# Design review: a nanobody against 7-methyl-GTP pyrophosphatase

The starting design was a 115-residue nanobody (VHH) that sat across two helices and the adjoining loops of a gammaproteobacterial 7-methyl-GTP pyrophosphatase. All structures and outcomes here were computed, with nothing measured at the bench.

Target sequence: MNIILASTSPYRRQLLSRLRLAFTCTDPAVDESPLTDELAADRACRLARQKAEAVSGAAGQSAAIVIGADQVACLGDQILHKPGSVGGAIAQLSACSGKKIQFWTAVSVQCHATRAHFQQLVSCEVTLRTLTSEEIERYVALDKPLDCAGSFKWESLGITLFESMQTADPTALEGLPLIALCDLLRQVGVSLPLAAQASQH

Starting design, numbered sequentially rather than by an antibody scheme: QVQLVESGGGLVQAGGSLRLSCAASGFTFSSYSMYWYRQAPGKEREWVAAIIVRLRTIEYADSVKGRFTISRDNAKNTVYLQMNSLKPEDTAVYYCYVHDKDHYWGQGTQVTVSA

Here is the predicted structure of the unmutated complex.
């Protein structure tokens, strides 16, 4: 069994390692440019599938199982992109203060040998407290969430900005919905925890 | 009551310059970070520039770095956006913005850059 994570995200790699399966990581190198008028949920599903397909097509092994994932954050109908800078992160958090942010995280599992493809989409709704400019500026200086859509790292200090979170699976917010992934893996013959490897941990 | 009023927009040829002003009232101006945003027709509103008081820094979106300069005059309760080397893609309504607990936007001023 050759399991491949089609991602270079250290967050997704760390999440997948919790399942105690041997896997490798491969850069999917897909074009993540937005499509005109694309809904956030559709974008997450499209990119997750494209990442799995790109790596599966290049794998060259008939037994490969490829995992692709993508996450899109939105405020109402507006897709939130990674802020890329301190000023951008503060601006994005200010826009989201006191509001609900919808995260859509898709996970795709593609079995190369059978050409089977399975996908699930997991939602997470984050409600931020009404934040002061002081709180936002301090948080960004400390946690530096410059590569995170929504401009927070919930698994780090970002939880302090939350009023609430509603989701069936909080790992979806971290970037790889493990409950859904386990279900998809069962559909391709990888039944956890039965298939889990013994660990020295 | 918080009010933000932008002015200084207009029609200008590519390569030209404009200076936008935002007159602010209803809050302690010098204590708050001030932001400029813009919205082109059919596009999402996007952040352009900020003066971030607590961090003592000035920040710009990559698309305007080196061409735009944000500044403020605390005595006049006014924030400025000096826009140089303007391009047709800078055409948008420009908004002044401040946030504490609530979000406050100005009404906007139109900037049109002709080829």
């Amino acid at each position: 069994m050759n399991i491949i994570l089609a991602s270079t995200s250290p967050y997704r790699r760390q999440l997948l390692s919790r399942l105690r399966l041997a896997f490798t990581c491969t850069d999917p190198a897909v074009d993540e440019s937005p499509l005109t008028d694309e809904l956030a949920a559709d974008r997450a599903c499209r990119l997750a599938r494209q990442k799995a397909e790109a790596v599966s097509g290049a794998a060259g092994q008939s037994a490969a199982i490829v995992i692709g994932a993508d996450q899109v954050a939105c405020l109402g109908d507006q897709i939130l992109h990674k802020p890329g800078s301190v000023g951008g992160a503060i601006a994005q958090l200010s826009a989201c203060s006191g509001k609900k942010i919808q995260f859509w995280t898709a996970v795709s599992v593609q079995c190369h040998a059978t050409r089977a493809h399975f996908q699930q989409l997991v939602s997470c709704e984050v409600t931020l407290r009404t934040l002061t400019s002081e709180e936002i500026e301090r948080y960004v200086a400390l946690d530096k969430p410059l590569d995170c859509a929504g401009s927070f790292k919930w698994e780090s200090l970002g939880i302090t900005l939350f009023e609430s979170m509603q989701t069936a699976d909080p790992t979806a917010l971290e970037g790889l919905p493990l409950i859904a992934l386990c279900d998809l893996l069962r559909q391709v013959g990888v039944s956890l925890p039965l298939a889990a490897q013994a660990s020295q941990h | 009551q918080v009010q933000l009023v932008e002015s200084g927009g207009g029609l200008v040829q590519a390569g030209g310059s404009l200076r936008l002003s935002c007159a602010a009232s209803g809050f302690t101006f010098s204590s708050y970070s001030m932001y400029w945003y813009r919205q082109a027709p059919g596009k999402e509103r996007e952040w352009v520039a900020a003066i971030i008081v607590r961090l003592r820094t000035i920040e710009y979106a990559d698309s305007v770095k080196g061409r735009f300069t944000i500044s403020r005059d605390n005595a006049k309760n006014t924030v400025y956006l000096q826009m140089n080397s303007l391009k047709p893609e800078d055409t948008a309504v420009y908004y002044c913005y401040v946030h504490d607990k609530d979000h406050y936007w100005g009404q906007g001023t139109q900037v049109t850059v002709s080829a």

Binder Tyr35, Tyr37, Trp47 and Glu59 lay along the target helix bearing Gly87, Ile90 and Ala91. Binder Ser33 and Arg54 faced the acidic helix bearing target Glu134 and Glu137, and binder Ile52 reached both helices. CDR3 met target Ser94, Thr130 and Leu131, while framework Glu44 rested against target Gln78.

## The acidic helix and its neighbouring loop

The first design combined Arg54Tyr and Lys101Arg, and was predicted to bind more tightly than the start. Position 54 lost its salt bridge to target Glu134 but stayed against Glu134 and Glu137, and its backbone hydrogen-bonded to the latter. Arg101 kept the contact with target Thr130, bonded to its backbone and reached Thr132. Binder Leu55 and Glu59 also gained contacts. Neither substitution could be credited alone, and both entered the running best.

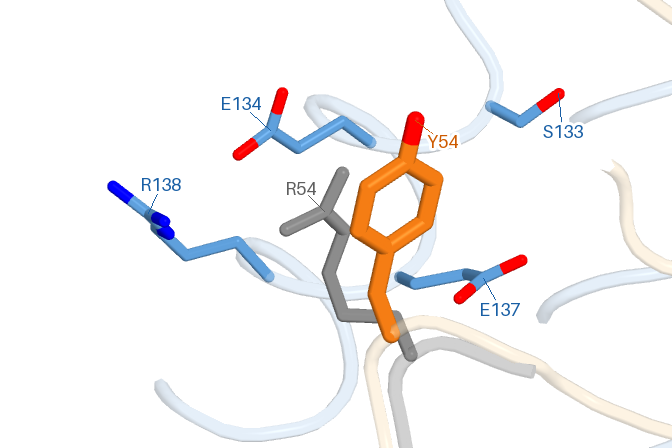
Arg54Tyr near target Glu134 and Glu137, with the old side chain gray, the new one orange and target residues blue. The close-ups each come from a single predicted structure, whose polar contacts are dashed; only those that persist from model to model count as bonds in the text.

For Ser33Lys with Arg101Phe, the predicted binding verdict was much worse. Ser33 had hydrogen-bonded to target Glu137, and Arg101 to the backbone of target Thr130. The variant could not be placed reliably, so its contacts were unknown. Lysine may have been too long, and a phenyl ring could not have replaced arginine's hydrogen bond.

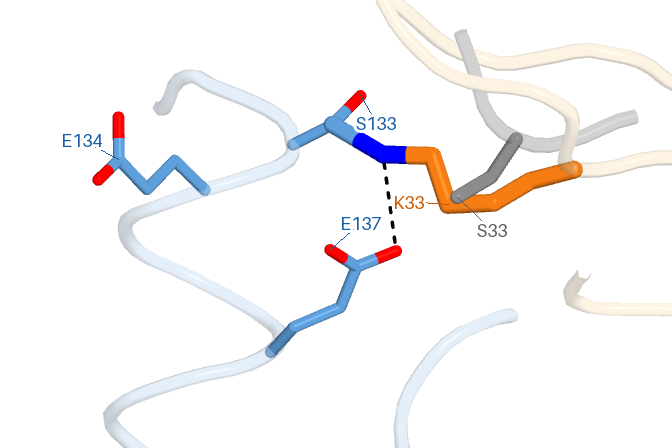
Ser33Lys beside target Ser133, Glu134 and Glu137.

In terms of predicted binding, Ser33Arg alone was a large step backward from the running best. No dependable complex emerged. A positive charge might have seemed a natural partner for target Glu137, but the result suggested that serine's site had little room for a long side chain.

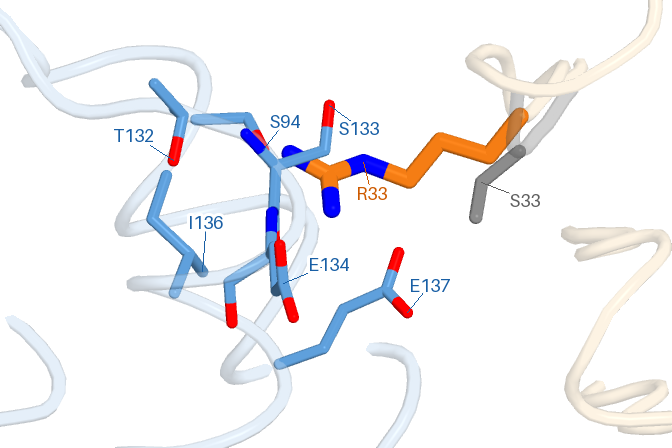
Ser33Arg laid onto the earlier design's pose, near target Ser94, Ile136 and Glu137.

The His99Tyr and Asp100Glu design was expected to bind far less tightly than the running best. His99 had linked target Ser94 and Ser97 with Leu131 and Ser133, partly through hydrogen bonds, while Asp100 had only grazed the Leu131 to Ser133 stretch. The new binding position was uncertain. Both replacements were larger and may have disturbed a close polar fit.

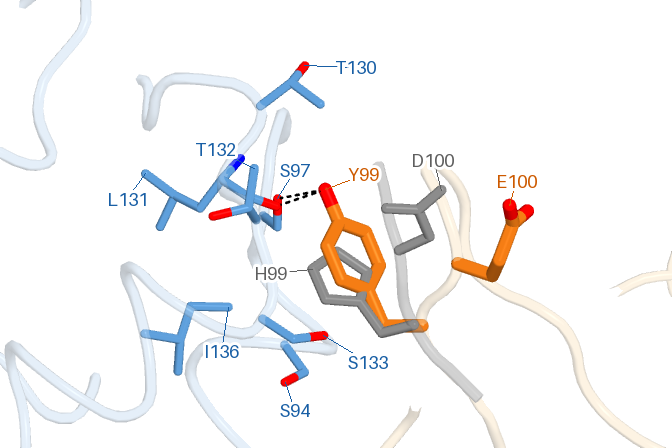
His99Tyr and Asp100Glu among target Ser94, Ser97, Leu131 and Ser133.

## CDR2 across the helices, CDR3 beside target Ser94

For Tyr54Arg with Thr57Ile, the computed verdict was improved binding. The restored arginine still lay against target Glu134 and Glu137, now with a salt bridge to Glu137 and a hydrogen bond to Ser133. Ile57 brushed target Val86, where threonine had made no lasting contact, and binder Glu59 gained hydrogen bonds along target Ser85 to Gly87. Charge pairing, better seating of CDR2 or both could have helped. The pair was carried forward.

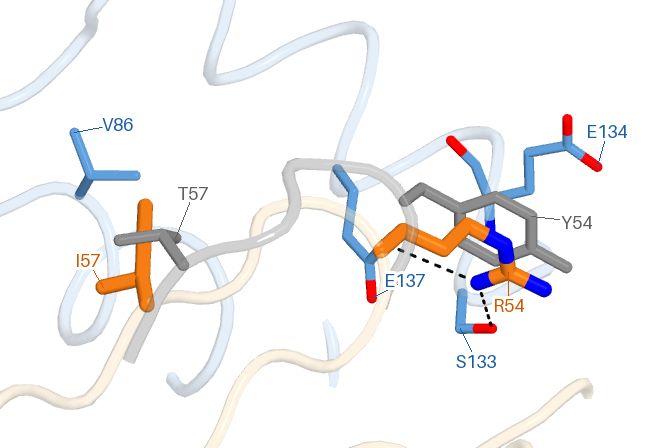
Tyr54Arg and Thr57Ile with target Val86, Ser133, Glu134 and Glu137.

Glu59Gly with His103Trp was a large setback in modelled binding. Glycine gave up the hydrogen bonds to target Ser85 and the backbone of Val86 and Gly87, at the start of a helix, where a carboxylate is generally well suited. Trp103 still touched target Ser97 and Lys99 but lacked histidine's bonds to the Ser94 and Ser97 backbone. Either loss could have mattered.

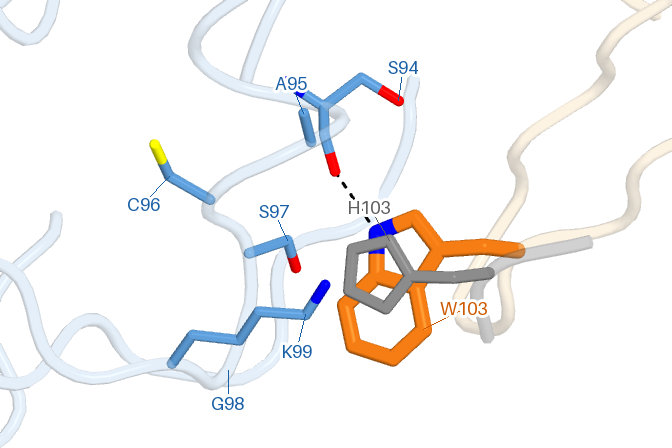
His103Trp beside target Ser94, Ala95, Ser97 and Lys99.

The His103Thr design was predicted to bind much more weakly than the running best. Threonine only skimmed target Ser94, whereas histidine had bonded to the target backbone and lain against Ala95, Ser97 and Lys99. Binder His99 also let go of target Ser97, suggesting that His103 helped position its CDR3 neighbour.

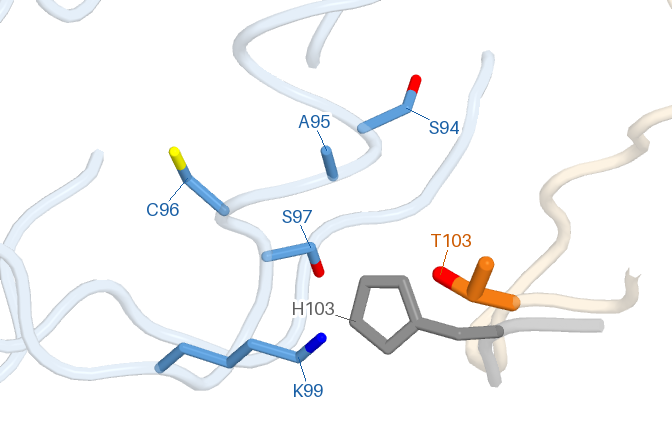
His103Thr near target Ser94, Ser97 and Lys99.

Ile52Leu with Leu55Phe drew a verdict of sharply worsened predicted binding. Leu52 kept target Ile90 but lost Glu137, while Phe55 added target Ile90 and Ala141 to that position's Glu137 contact. Binder Arg54 gained a salt bridge to target Glu134, yet it and binder Asp100 lost their hydrogen bonds to target Ser133. The added packing may have come at the expense of the polar fit.

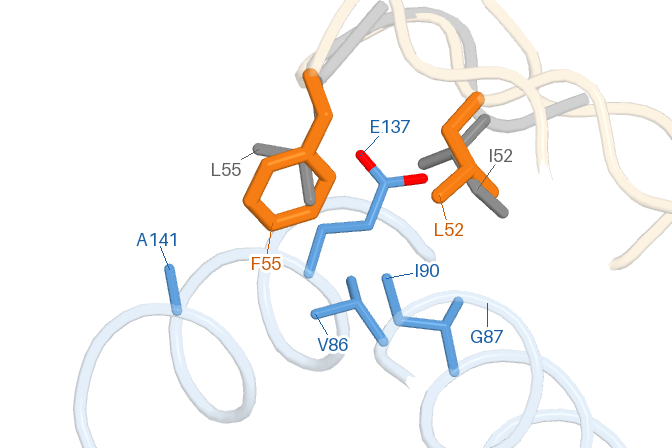
Leu55Phe and Ile52Leu with target Ile90, Glu137 and Ala141.

In terms of computed binding, Asp102Arg was an improvement over the running best. Neither side chain touched the target consistently, so the contacts did not explain the gain. A more positive binder may have suited the target's acidic patch at a distance, or CDR3 may have changed its preferred shape. The substitution was kept.

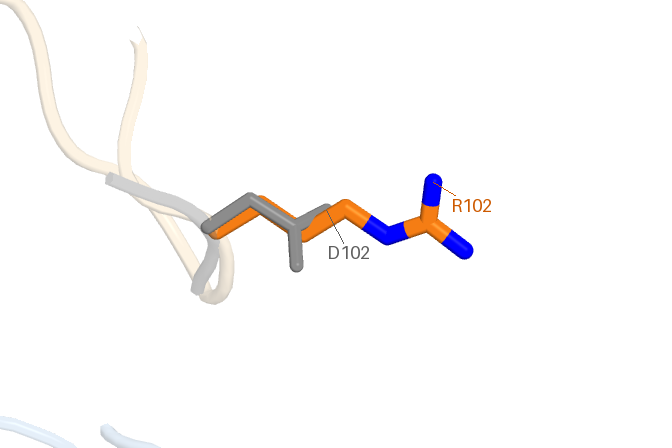
Asp102Arg, with no target residue close enough to be drawn.

The His103Gly design was expected to bind far less tightly than the new running best. Glycine lost the packing against target Ala95, Ser97 and Lys99, along with the bond to the Ser97 backbone. As with threonine, binder His99 parted from target Ser97, again suggesting that the two histidines worked together.

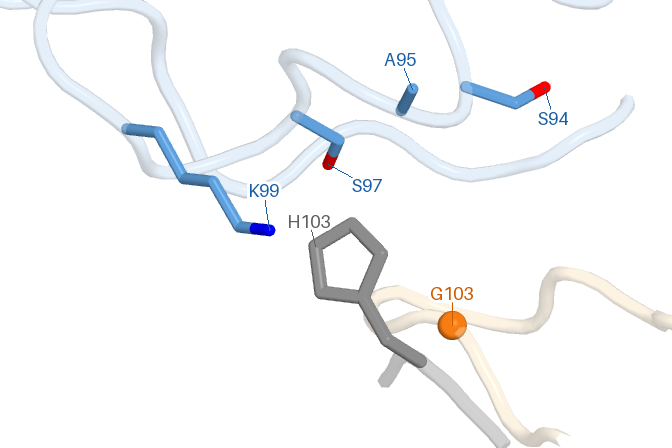
His103Gly beside target Ser94, Ala95, Ser97 and Lys99.

## The helical face and its polar edges

For Tyr35Leu with Ile52Tyr, the modelled binding verdict was much worse. Tyr35 had rested on target Ala91, and Ile52 had spanned target Ile90 and Glu137. The variant found no convincing position on the target. Removing one ring and adding another plausibly spoiled the fit against the helices.

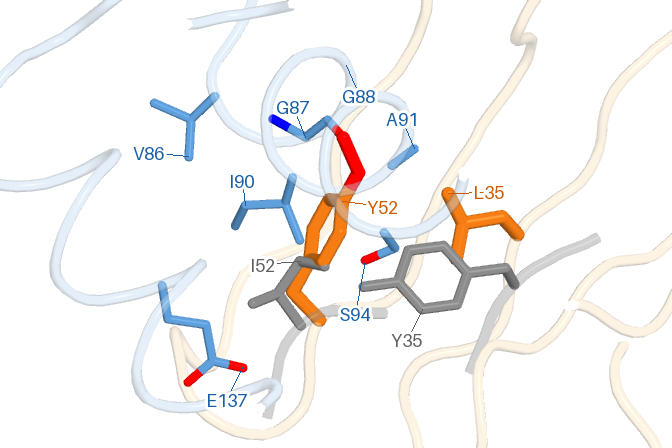
Ile52Tyr and Tyr35Leu near target Ile90, Ala91 and Glu137.

Glu59Val with His103Asp was a long step backward in predicted binding. The complex was too uncertain for new contacts to be read. Valine could not have reproduced glutamate's hydrogen bonds around target Ser85, and aspartate lacked the ring that had lain against target Ala95, Ser97 and Lys99. Any attraction to that lysine was apparently insufficient.

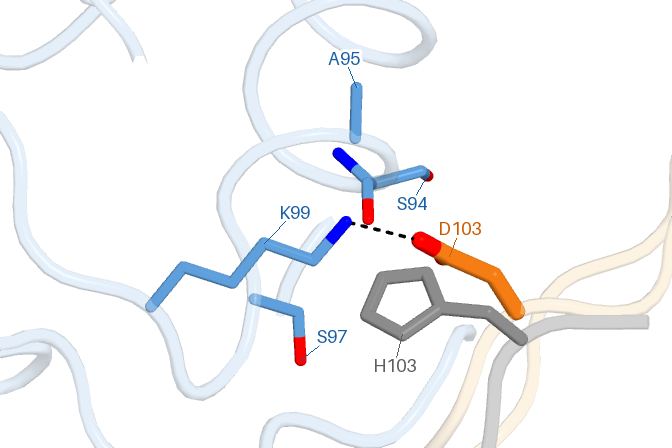
His103Asp with target Ala95, Ser97 and Lys99.

The Ser33Gly and Ile57Thr design was predicted to bind much less tightly than the running best. Gly33 lost the hydrogen bond to target Glu137, and Thr57 lost the packing that isoleucine by then made on target Val86. Binder Glu59 also lost its bond to the backbone of that valine. Small contacts seemed to matter, though the cost could not be divided between the substitutions.

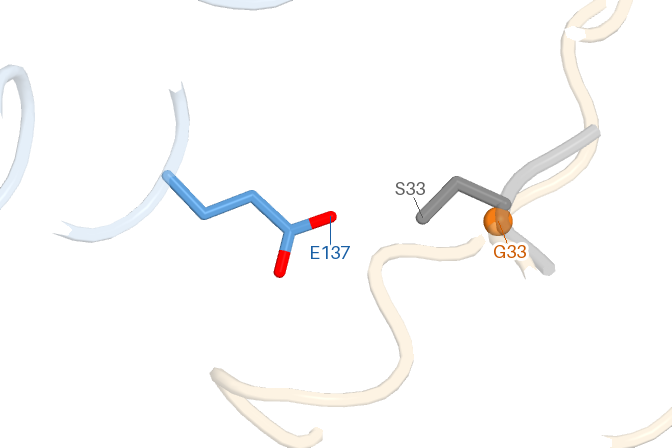
Ser33Gly beside target Glu137.

For Ser33Pro with Asp100Leu, the computed verdict was greatly worsened binding. Ser33 had bonded to target Glu137, while Asp100 had touched target Thr132 and bonded to the Ser133 backbone. No trustworthy arrangement was found. Both new side chains lacked hydrogen-bonding groups, and proline may also have strained CDR1.

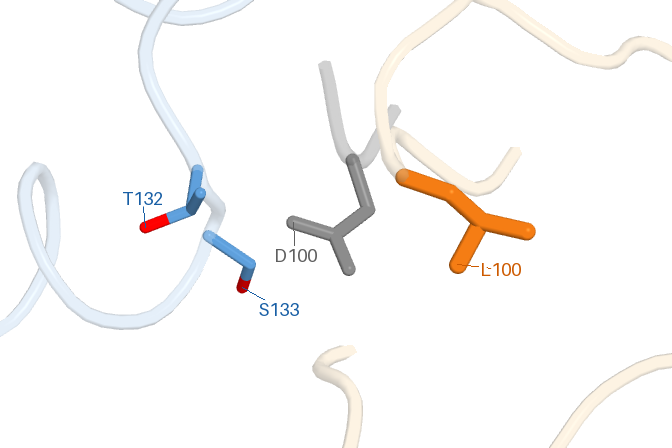
Asp100Leu near target Thr132 and Ser133.

In terms of expected binding, Tyr97Asn with His103Trp fell far behind the running best. Asn97 lost tyrosine's packing and hydrogen bond at target Ser94. Trp103 bonded to the Ser94 backbone and lay along target Ala91 to Ala95, leaving histidine's partners Ser97 and Lys99. It partly took over the tyrosine's role, but apparently could not cover both sites.

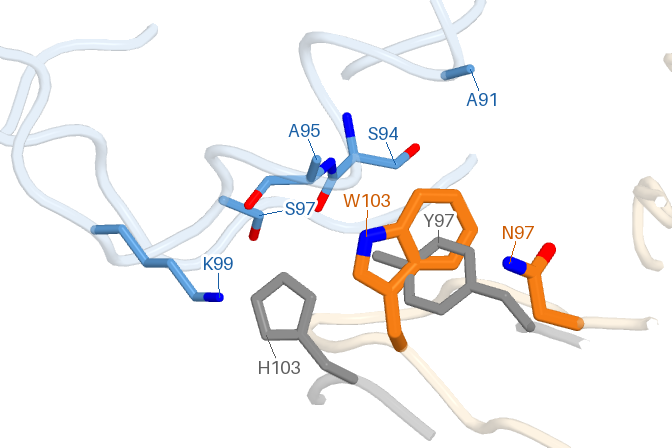
His103Trp and Tyr97Asn among target Ala91, Ser94, Ser97 and Lys99.

## Around target Glu137

The Arg54Thr design was predicted to bind less tightly than the running best. Threonine still touched and hydrogen-bonded to target Glu137, but lost the salt bridge and the contacts with target Ser133 and Glu134. Arginine's charge and reach probably both counted, while the remaining polar contact may have limited the damage.

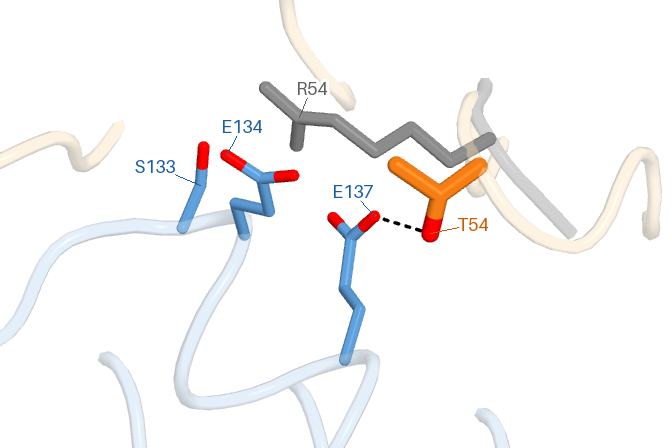
Arg54Thr beside target Ser133, Glu134 and Glu137.

For Ser33Arg with Ile52Ser, the predicted binding verdict was far worse. No reliable binding geometry emerged. Arginine at 33 had already been costly alone, and shrinking the nearby isoleucine did not rescue it. Serine would also have offered little hydrophobic surface to target Ile90.

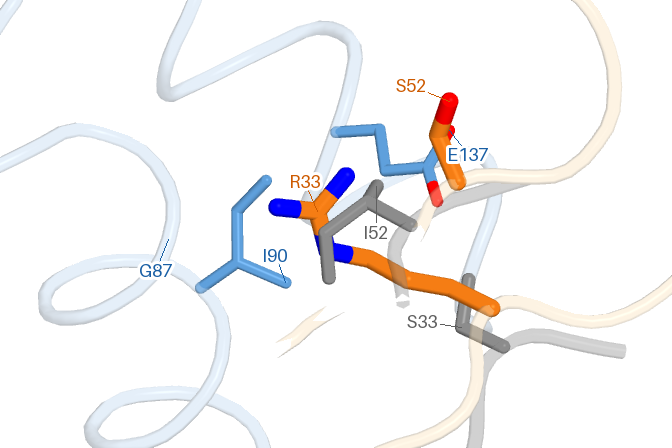
Ser33Arg and Ile52Ser with target Gly87, Ile90 and Glu137.

Ile52Arg alone was a large step backward in modelled binding, and its placement on the target remained unresolved. Isoleucine had packed against both target Ile90 and Glu137. Arginine might have paired with the glutamate, but a long, charged side chain probably fitted poorly into this partly hydrophobic space.

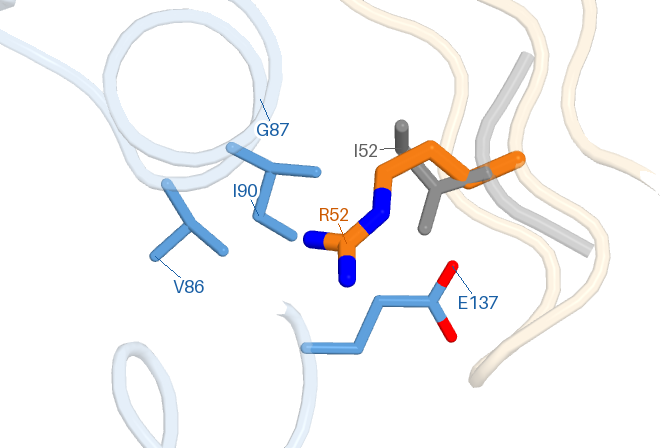
Ile52Arg laid onto the earlier design's pose, near target Val86, Ile90 and Glu137.

## The whole interface

The best design overall carried Thr57Ile, Lys101Arg and Asp102Arg, with position 54 returned to its original arginine. It was predicted to bind far better than the start, and its interface was modelled with confidence.

Final design: QVQLVESGGGLVQAGGSLRLSCAASGFTFSSYSMYWYRQAPGKEREWVAAIIVRLRIIEYADSVKGRFTISRDNAKNTVYLQMNSLKPEDTAVYYCYVHDRRHYWGQGTQVTVSA

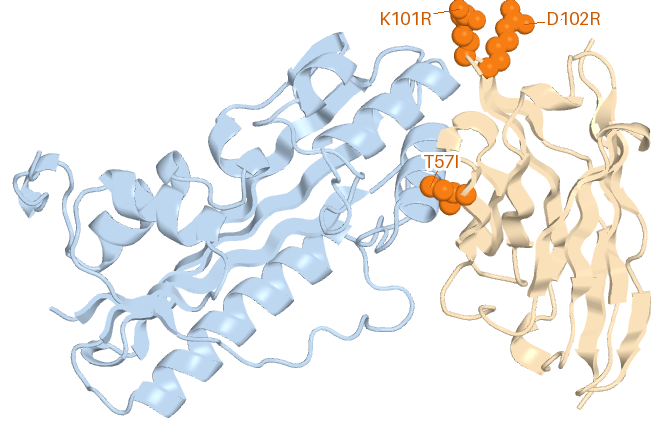
The final complex, with the target pale blue, the binder pale orange and side chains that differ from the start as orange spheres.

At the target's acidic helix, the predictions favored a small hydrogen-bonding serine at binder position 33, a compact hydrophobic isoleucine at 52 and a long, positive arginine at 54. Beside target Ser94 and Ser97, they favored binder His103, whose ring offered both packing and hydrogen bonding. They also preferred arginine to aspartate at binder position 102, outside the direct contacts.

Support for other binder positions came only from paired substitutions. It pointed to aromatic Tyr35 and Tyr97 against the helix, hydrophobic Ile57 and acidic Glu59 near target Val86, and polar His99, Asp100 and Arg101 along target Thr130 to Ser133.

The predictions argued against long basic side chains at binder positions 33 and 52, despite the nearby target glutamate. They also disfavored shrinking binder His103 and adding bulk at the cost of established hydrogen bonds.